Client: My target is a HEAT repeat domain-containing protein from Bacteroidales: MDYSKKLSDLESIVRSCLMTDEDISFCNKLLLMLTMSSGNPEWVENLCIEIIKSQRNIELRGLAITCIGHLARIHGKINHKNVLTALTSVMDNAELSGRAEDAISDIEMFVKK

The starting antibody Fv is: VH: QVQLVQSGAEVKKPGSSVKVSCKASGYSFEYYNIHWVRQAPGQGLEWMGWINPYEDNTQYNEKFKGRVTITADKSTSTAYMELSSLRSEDTAVYYCARSSKYRFYWGQGTTVTVSS VL: DIQMTQSPSSLSASVGDRVTITCKASQNVRSFLAWYQQKPGKAPKSLISSASTLESGVPSRFSGSGSGTDFTLTISSLQPEDFATYFCQQHRSTPKTFGQGTKVEIK

The two are predicted to dock like this:
């Protein structure tokens, strides 16, 4: 099945929304929906990593961390280097570190070593 | 269970360096930051910095920046803190600690005495 | 830097007394506040995390409360093994700063 321009355009709009939209409640719902139902988990994982490293609202960044754990549970695989770099980078941030520890626990439990 | 075992006490002259080791066991060493905290005689606790063993990223308390180097060896699950240009006011007990969302897991402490 | 100020700096109390120690942060630390007990020659021992969560193995006579800038550690009935120095620590931002300590001594 080939890509379509419509799929690529939609992904770009969704990314732009999650990276810039001021309605955090909407962004949280959108990110959860993508995490739970996207057919392209690698793209969602990369989006989560981008949000974690960003200057976005702290609750959205925290949700992105939790969503990494969800992707690990759902799919049993993640990009170890990219994901662990992002998660460990927030371990000194008290507002995020607890969720980062939970995500690491999910990875250890559900991702094949 | 989480355990941190530090190297033994040291007596040093001013101007020298000290390197304290912290061997960890009971958890996945590379995933959690190791913090270093010191306590001068009769004084409170002073945070020195941390290392992320996965990427070897560090952050230092500005007070110690330039004199402290924190490193980690993943193959031996050991973190190190080196403090250079020692002064008499660096006499303290030096602790390593692993952070957790609930608490620090502390090493037993390493006494460093700086005397002329 | 976030400054942590404890009071009192020391107190004398008898076995069975209720002891209250306060800790004030110079900036809002939400609930990112821990309490430690330290006996002479020993490493600090974690008592309370997240302002009010009792650590495993810590007796129920210890409790913590507060959020934002004002925090309290309470020992409901002081026991002989509780004579020690108590520290608070904020872990919201770096540097992770500690209170100066409260020494609890036998009267």
């Amino acid at each position: 099945m080939d890509y379509s321009k419509k799929l690529s355009d939609l992904e770009s709009i969704v990314r732009s929304c999650l990276m810039t939209d001021e309605d955090i409640s909407f962004c949280n719902k959108l990110l959860l929906m993508l995490t739970m139902s996207s057919g392209n988990p690698e793209w969602v994982e990369n989006l989560c990593i981008e949000i974690i490293k960003s200057q976005r609202n702290i609750e959205l960044r925290g949700l992105a961390i939790t969503c990494i754990g969800h992707l690990a549970r759902i799919h049993g695989k993640i990009n170890h280097k990219n994901v662990l770099t992002a998660l460990t980078s927030v371990m000194d941030n008290a507002e995020l570190s607890g969720r980062a520890e939970d995500a690491i626990s999910d990875i250890e439990m559900f991702v094949k070593k | 269970q989480v355990q941190l075992v530090q190297s033994g006490a040291e007596v040093k002259k001013p101007g020298s360096s000290v390197k304290v080791s912290c061997k960890a066991s009971g958890y996945s060493f590379e995933y959690y930051n190791i913090h270093w905290v010191r306590q001068a005689p009769g004084q409170g606790l002073e945070w020195m910095g941390w290392i992320n063993p996965y990427e070897d990223n560090t952050q230092y308390n500005e007070k110690f920046k330039g004199r402290v180097t924190i490193t980690a060896d993943k193959s031996t699950s050991t973190a190190y803190m080196e403090l250079s240009s020692l002064r008499s006011e660096d006499t303290a007990v030096y602790y390593c600690a692993r952070s957790s969302k609930y608490r620090f897991y502390w090493g037993q402490g390493t006494t460093v005495t700086v005397s002329s | 830097d976030i400054q942590m100020t404890q009071s009192p700096s020391s107190l004398s109390a008898s076995v069975g007394d209720r002891v209250t120690i306060t800790c004030k942060a110079s900036q809002n630390v939400r609930s990112f506040l821990a309490w430690y007990q330290q006996k002479p020659g020993k490493a600090p021992k974690s008592l309370i995390s997240s302002a009010s969560t009792l650590e495993s193995g810590v007796p129920s006579r210890f409790s913590g409360s507060g959020s934002g800038t004002d925090f309290t550690l309470t020992i409901s009935s002081l026991q002989p093994e509780d004579f020690a120095t108590y520290f608070c620590q904020q872990h919201r931002s770096t540097p992770k700063t500690f209170g100066q300590g409260t020494k609890v001594e036998i009267k």

Where is the site?

Consultant: It spans a helix from His80 to Ser89, a loop including Met91, Asp92, Ala94 and Glu95, and a helix from Gly98 to Glu108. Target residues have no prefix; antibody residues take H: or L:, numbered sequentially along each chain. All structures and shifts in binding here are computed, not measured.

Client: What does H:W50K/H:Y54N/H:Q59H do?

Consultant: The start, our initial reference, has no reliable pose, so its contacts are unknown. Predicted affinity decreases with these changes. The candidate cannot be placed reliably either, leaving the cause open.

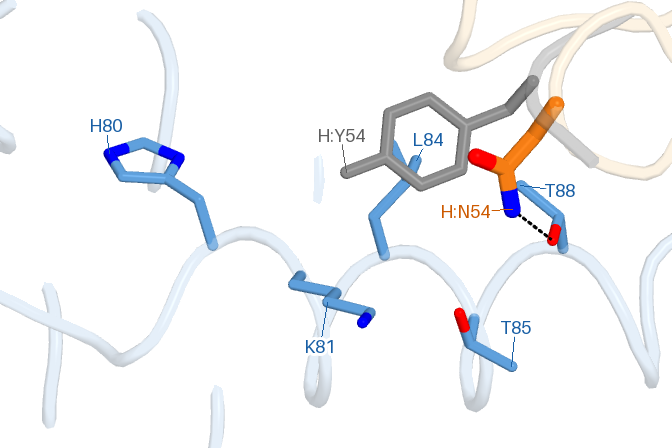
H:Y54N near target His80, Lys81, Leu84, Thr85 and Thr88, with the old side chain gray, the new orange and target residues blue. Throughout, dashed lines are the polar contacts of just the one model drawn; the text counts only contacts that most of the models share.

Client: And H:S28G/H:Y32D?

Consultant: Neither CDR-H1 residue has known contacts in the reference. The pair is expected to hurt, and no dependable pose emerges to explain why.

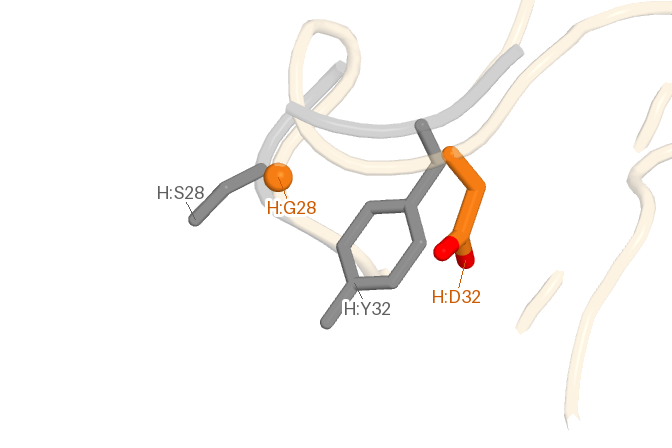
H:S28G/H:Y32D, with the old binder laid onto the new pose and no target residue close enough to draw.

Client: What about H:S99Q/H:K101P/L:F32I?

Consultant: These lie in CDR-H3 and CDR-L1, partners unknown. They are predicted to weaken binding. Proline restricts a backbone, but with the pose unsettled, that explanation is speculative.

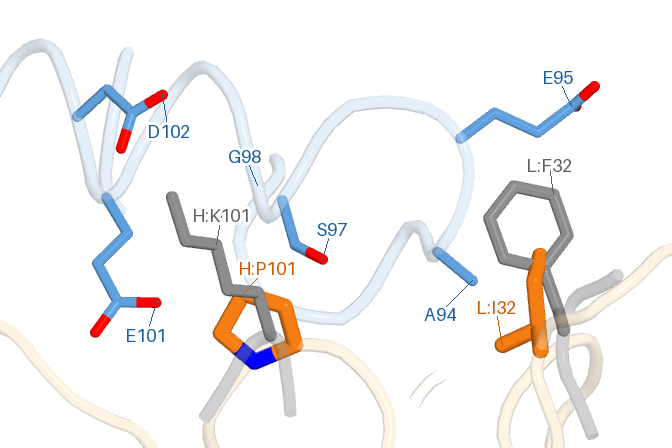
H:K101P/L:F32I near target Ala94, Glu95, Gly98, Glu101 and Asp102.

Client: H:N52D/L:F32M?

Consultant: Neither the CDR-H2 amide nor the CDR-L1 ring has an assignable partner. Predicted affinity falls, and placement stays uncertain.

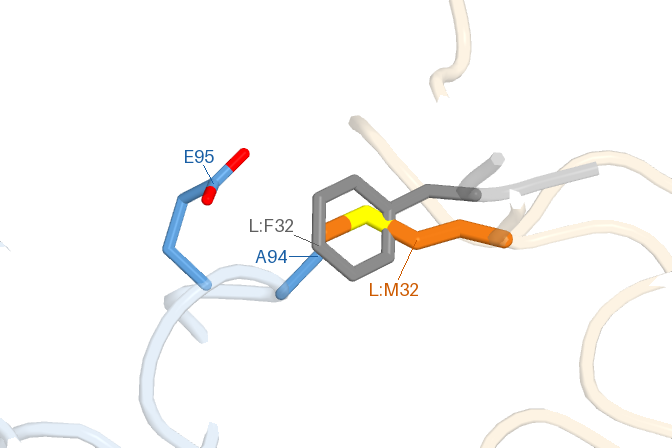
L:F32M beside target Ala94 and Glu95.

Client: How about H:Y31F/H:N52D/H:Y54W?

Consultant: This swaps two aromatics and adds a charge where contacts are unknown. It is expected to hurt, again without a trustworthy structure to interpret.

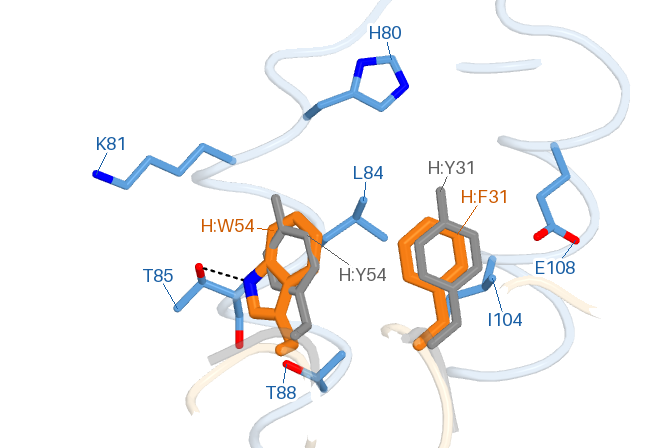
H:Y31F/H:Y54W near target Lys81, Leu84, Thr88, Ile104 and Glu108.

Client: And H:N33L/H:Y54F/L:E55Q?

Consultant: The old residues, in CDR-H1, CDR-H2 and CDR-L2, have no known partners. Predicted affinity increases greatly, making this the reference. H:Leu33 rests against Met91 and Asp92, while H:Phe54 lies along Lys81, Leu84, Thr85 and Thr88. L:Gln55 makes no lasting contact. Less polar side chains probably suit the surface around Leu84 and Met91, though no change is isolated.

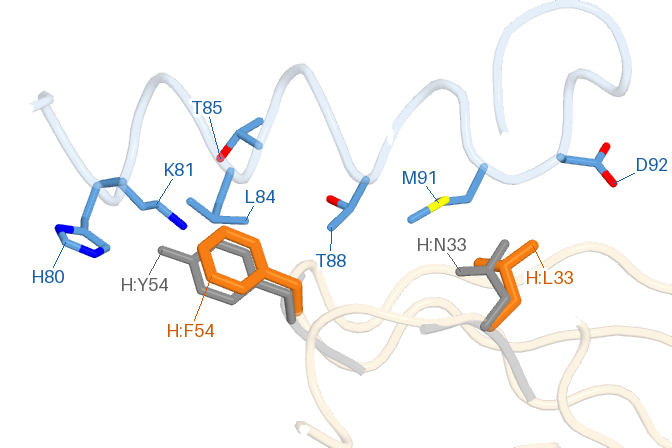
H:N33L/H:Y54F near target Lys81, Leu84, Thr85, Thr88, Met91 and Asp92.

Client: What does H:E30Q/L:V29I do?

Consultant: Neither old residue, in CDR-H1 and CDR-L1, consistently touches the target. The pair is predicted to strengthen binding and is carried forward. The replacements make no steady contact either. Elsewhere, H:Tyr102 gains packing and a backbone hydrogen bond with Gly98, while H:Arg98 loses its salt bridge to Glu101. The loops may shift, but the contacts give no clear explanation.

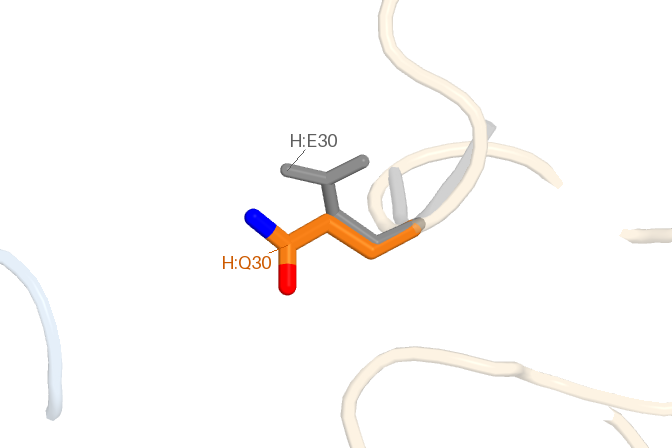
H:E30Q, with no target residue near enough to draw.

Client: H:E55T/L:R30K?

Consultant: In CDR-H2, H:Glu55 forms a salt bridge with Lys81 and both packs against and hydrogen-bonds to Thr85. In CDR-L1, L:Arg30 pairs with Glu95. Predicted affinity decreases, so the reference stays. L:Lys30 keeps its bridge, but H:Thr55 only grazes Thr85, Thr88 and Ser89. H:Tyr31 gains a hydrogen bond to His80, and H:Tyr102 stops packing against Gly98. Losing the acid opposite Lys81 is the likeliest cost.

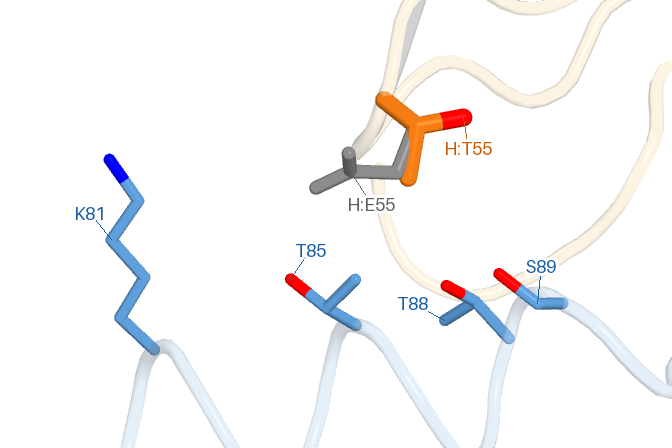
H:E55T near target Lys81, Thr85, Thr88 and Ser89.

Client: What about L:R30K/L:S31K?

Consultant: L:Arg30 bridges to Glu95, while L:Ser31 has no regular partner. Predicted affinity is essentially unchanged, and neither change is kept. L:Lys30 retains the bridge and packs against Glu95, L:Lys31 finds no partner, and H:Tyr31 gains contact with Thr88. Either positive side chain seems to suit Glu95.

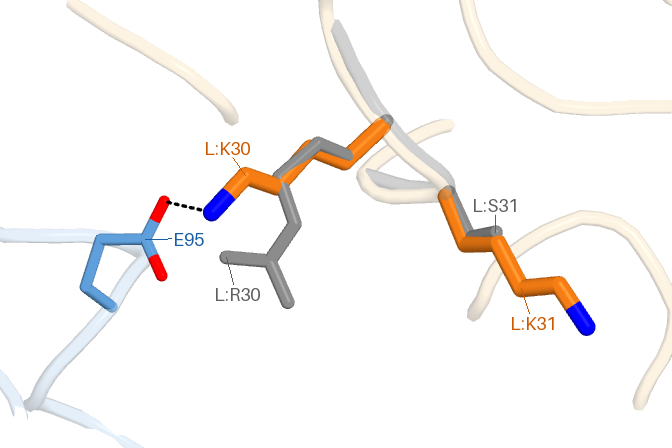
L:R30K/L:S31K near target Glu95.

Client: And H:Y102G/L:R30K/L:T94S?

Consultant: H:Tyr102 in CDR-H3 lies against Ala94 and Gly98, hydrogen-bonding to their backbones. L:Arg30 pairs with Glu95, and L:Thr94 in CDR-L3 brushes Asp92. The combination is expected to help and becomes the reference.

H:Gly102 gives up the tyrosine's contacts, but L:Ser94 hydrogen-bonds to Asp92, and L:Lys30 adds packing to the Glu95 bridge. H:Arg98 regains Glu101 and H:Tyr31 reaches Thr88, although L:Arg92 loses its bridge to Glu95. Removing the ring may let neighbours settle better, but the credit cannot be divided.

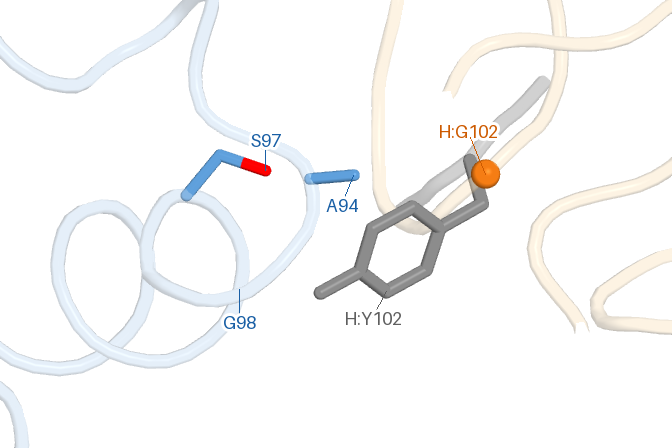
H:Y102G near target Ala94, Ser97 and Gly98.

Client: How does H:F54I/H:E55Y fare?

Consultant: H:Phe54 covers Lys81, Leu84, Thr85 and Thr88, and H:Glu55 holds Lys81 and Thr85. Predicted affinity drops sharply, so both changes are discarded. H:Ile54 reaches only Thr88. H:Tyr55 meets Thr85 and Ser89 and hydrogen-bonds to the Thr85 backbone, but the Lys81 bridge is gone. So are the H:Trp50 hydrogen bond to Asp92 and the H:Arg98 bridge. This helix probably favors a flat ring with an acid beside it.

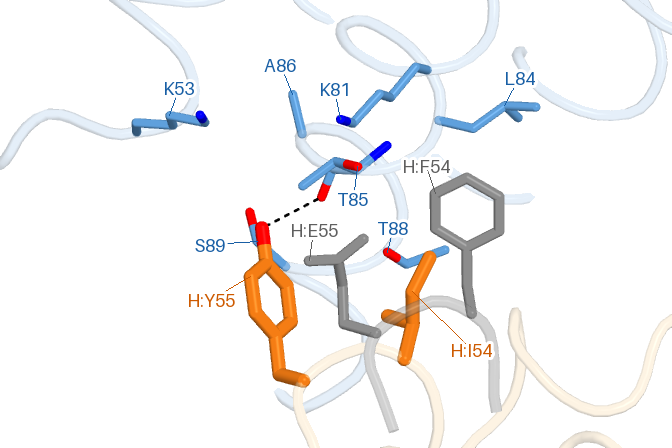
H:F54I/H:E55Y near target Lys81, Leu84, Thr85, Thr88 and Ser89.

Client: H:Y31L/H:R98K/H:S100T?

Consultant: H:Tyr31 sits against Leu84, Thr88 and Ile104. From CDR-H3, H:Arg98 bridges to Glu101 and H:Ser100 hydrogen-bonds to it. Binding is predicted to stay about level, and the reference stands. H:Leu31 keeps Leu84 and Ile104, and H:Thr100 keeps the hydrogen bond, but H:Lys98 loses contact. The preserved packing and hydroxyl may matter more than that bridge.

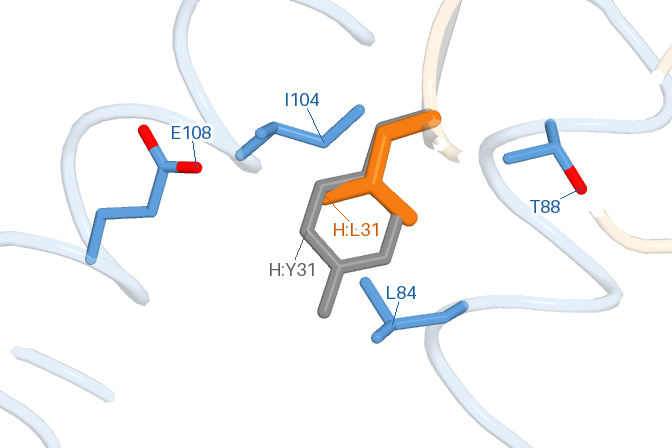
H:Y31L near target Leu84, Thr88, Ile104 and Glu108.

Client: What about H:L33A/L:K30A/L:R92F?

Consultant: H:Leu33 contacts Met91 and Asp92, L:Lys30 pairs with Glu95, and L:Arg92 skims Ala94 and Glu95. This candidate is predicted to weaken binding greatly and is dropped. Neither alanine holds the target, and L:Phe92 only grazes Asp92 and Ala94. L:Lys96 gains a hydrogen bond to the Asp92 backbone, but H:Trp50 loses its bond to Asp92, H:Tyr31 loses Thr88, and H:Arg98 loses Glu101. Removing both bulk and positive charge probably loosens the grip on this acidic loop.

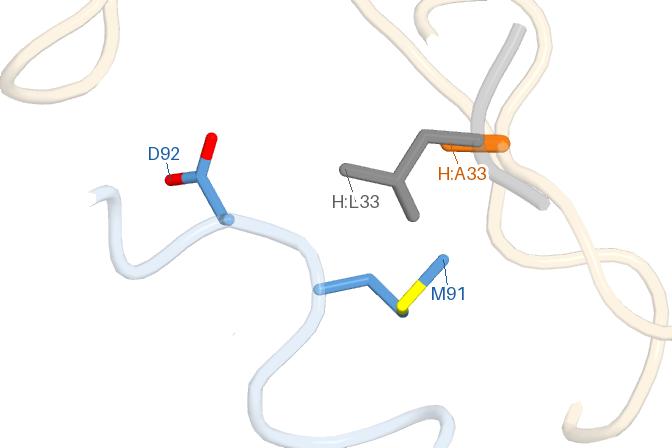
H:L33A near target Met91 and Asp92.

Client: And H:Y31H/L:S94K?

Consultant: H:Tyr31 touches Leu84, Thr88 and Ile104, and L:Ser94 hydrogen-bonds to Asp92. The pair is expected to hurt and is not kept. H:His31 retains Leu84 and Ile104, trading Thr88 for a hydrogen bond to Glu108. L:Lys94 hardly meets Asp92, while the H:Arg98 bridge and L:Lys30 packing disappear. Lysine may be too long here despite its charge, or histidine too polar for its patch.

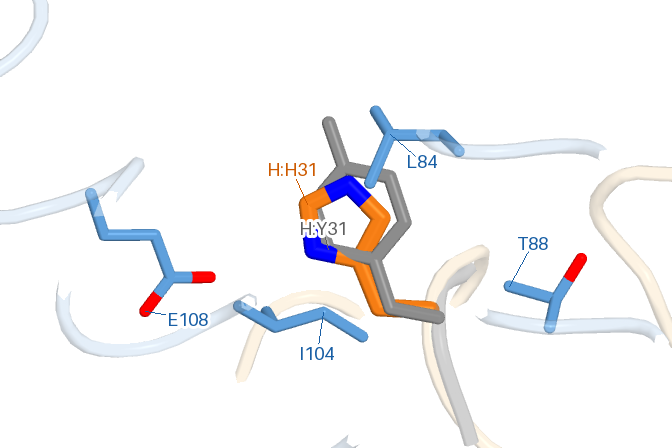
H:Y31H near target Leu84, Thr88, Ile104 and Glu108.

Client: H:Y32F/L:K30R?

Consultant: H:Tyr32 leans on Met91 and Glu101, and L:Lys30 packs and pairs with Glu95. Predicted affinity hardly moves, leaving the reference in place. H:Phe32 keeps the same contacts, suggesting the hydroxyl is dispensable. L:Arg30 retains the bridge without the packing, and L:Arg92 also bridges to Glu95.

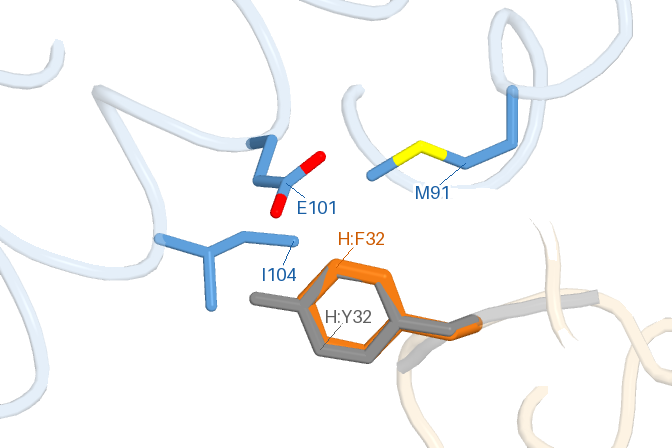
H:Y32F near target Met91, Glu101 and Ile104.

Client: Which design is best overall?

Consultant: The one combining H:N33L/H:Y54F/L:E55Q, H:E30Q/L:V29I and H:Y102G/L:R30K/L:T94S. Its interface is confidently modelled, and its predicted affinity is far above the start's: VH: QVQLVQSGAEVKKPGSSVKVSCKASGYSFQYYLIHWVRQAPGQGLEWMGWINPFEDNTQYNEKFKGRVTITADKSTSTAYMELSSLRSEDTAVYYCARSSKGRFYWGQGTTVTVSS VL: DIQMTQSPSSLSASVGDRVTITCKASQNIKSFLAWYQQKPGKAPKSLISSASTLQSGVPSRFSGSGSGTDFTLTISSLQPEDFATYFCQQHRSSPKTFGQGTKVEIK

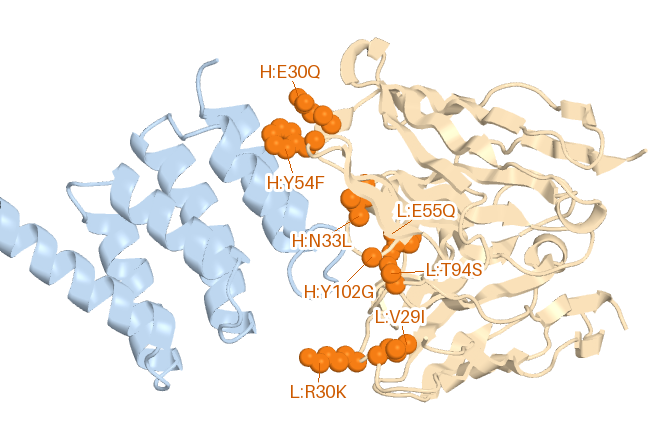
The whole final complex, target pale blue and binder pale orange, with side chains that differ from the start as orange spheres.

Client: What does this target want from a binder?

Consultant: The predictions favor nonpolar packing flanked by matched charges, though every lesson comes from grouped changes. For packing, they favor H:Phe54 along the Lys81 to Thr88 stretch, H:Leu33 and a ring at H:32 against Met91, and tyrosine or leucine at H:31 over Leu84 and Ile104.

Around these, they favor H:Glu55 opposite Lys81 and positive residues facing the acids: lysine or arginine at L:30 for Glu95, L:Lys96 for Asp92 and H:Lys101 for Asp102. Small hydroxyl side chains at L:94 and H:100 serve Asp92 and Glu101, supported by hydrogen bonds from H:Trp50 to Asp92, H:Asn52 to Thr88 and H:Ser28 to Glu108. H:102 appears to need no side chain.

They argue against shrinking H:33, losing the ring at H:54, neutralizing H:55 or L:30, and combining histidine at H:31 with lysine at L:94.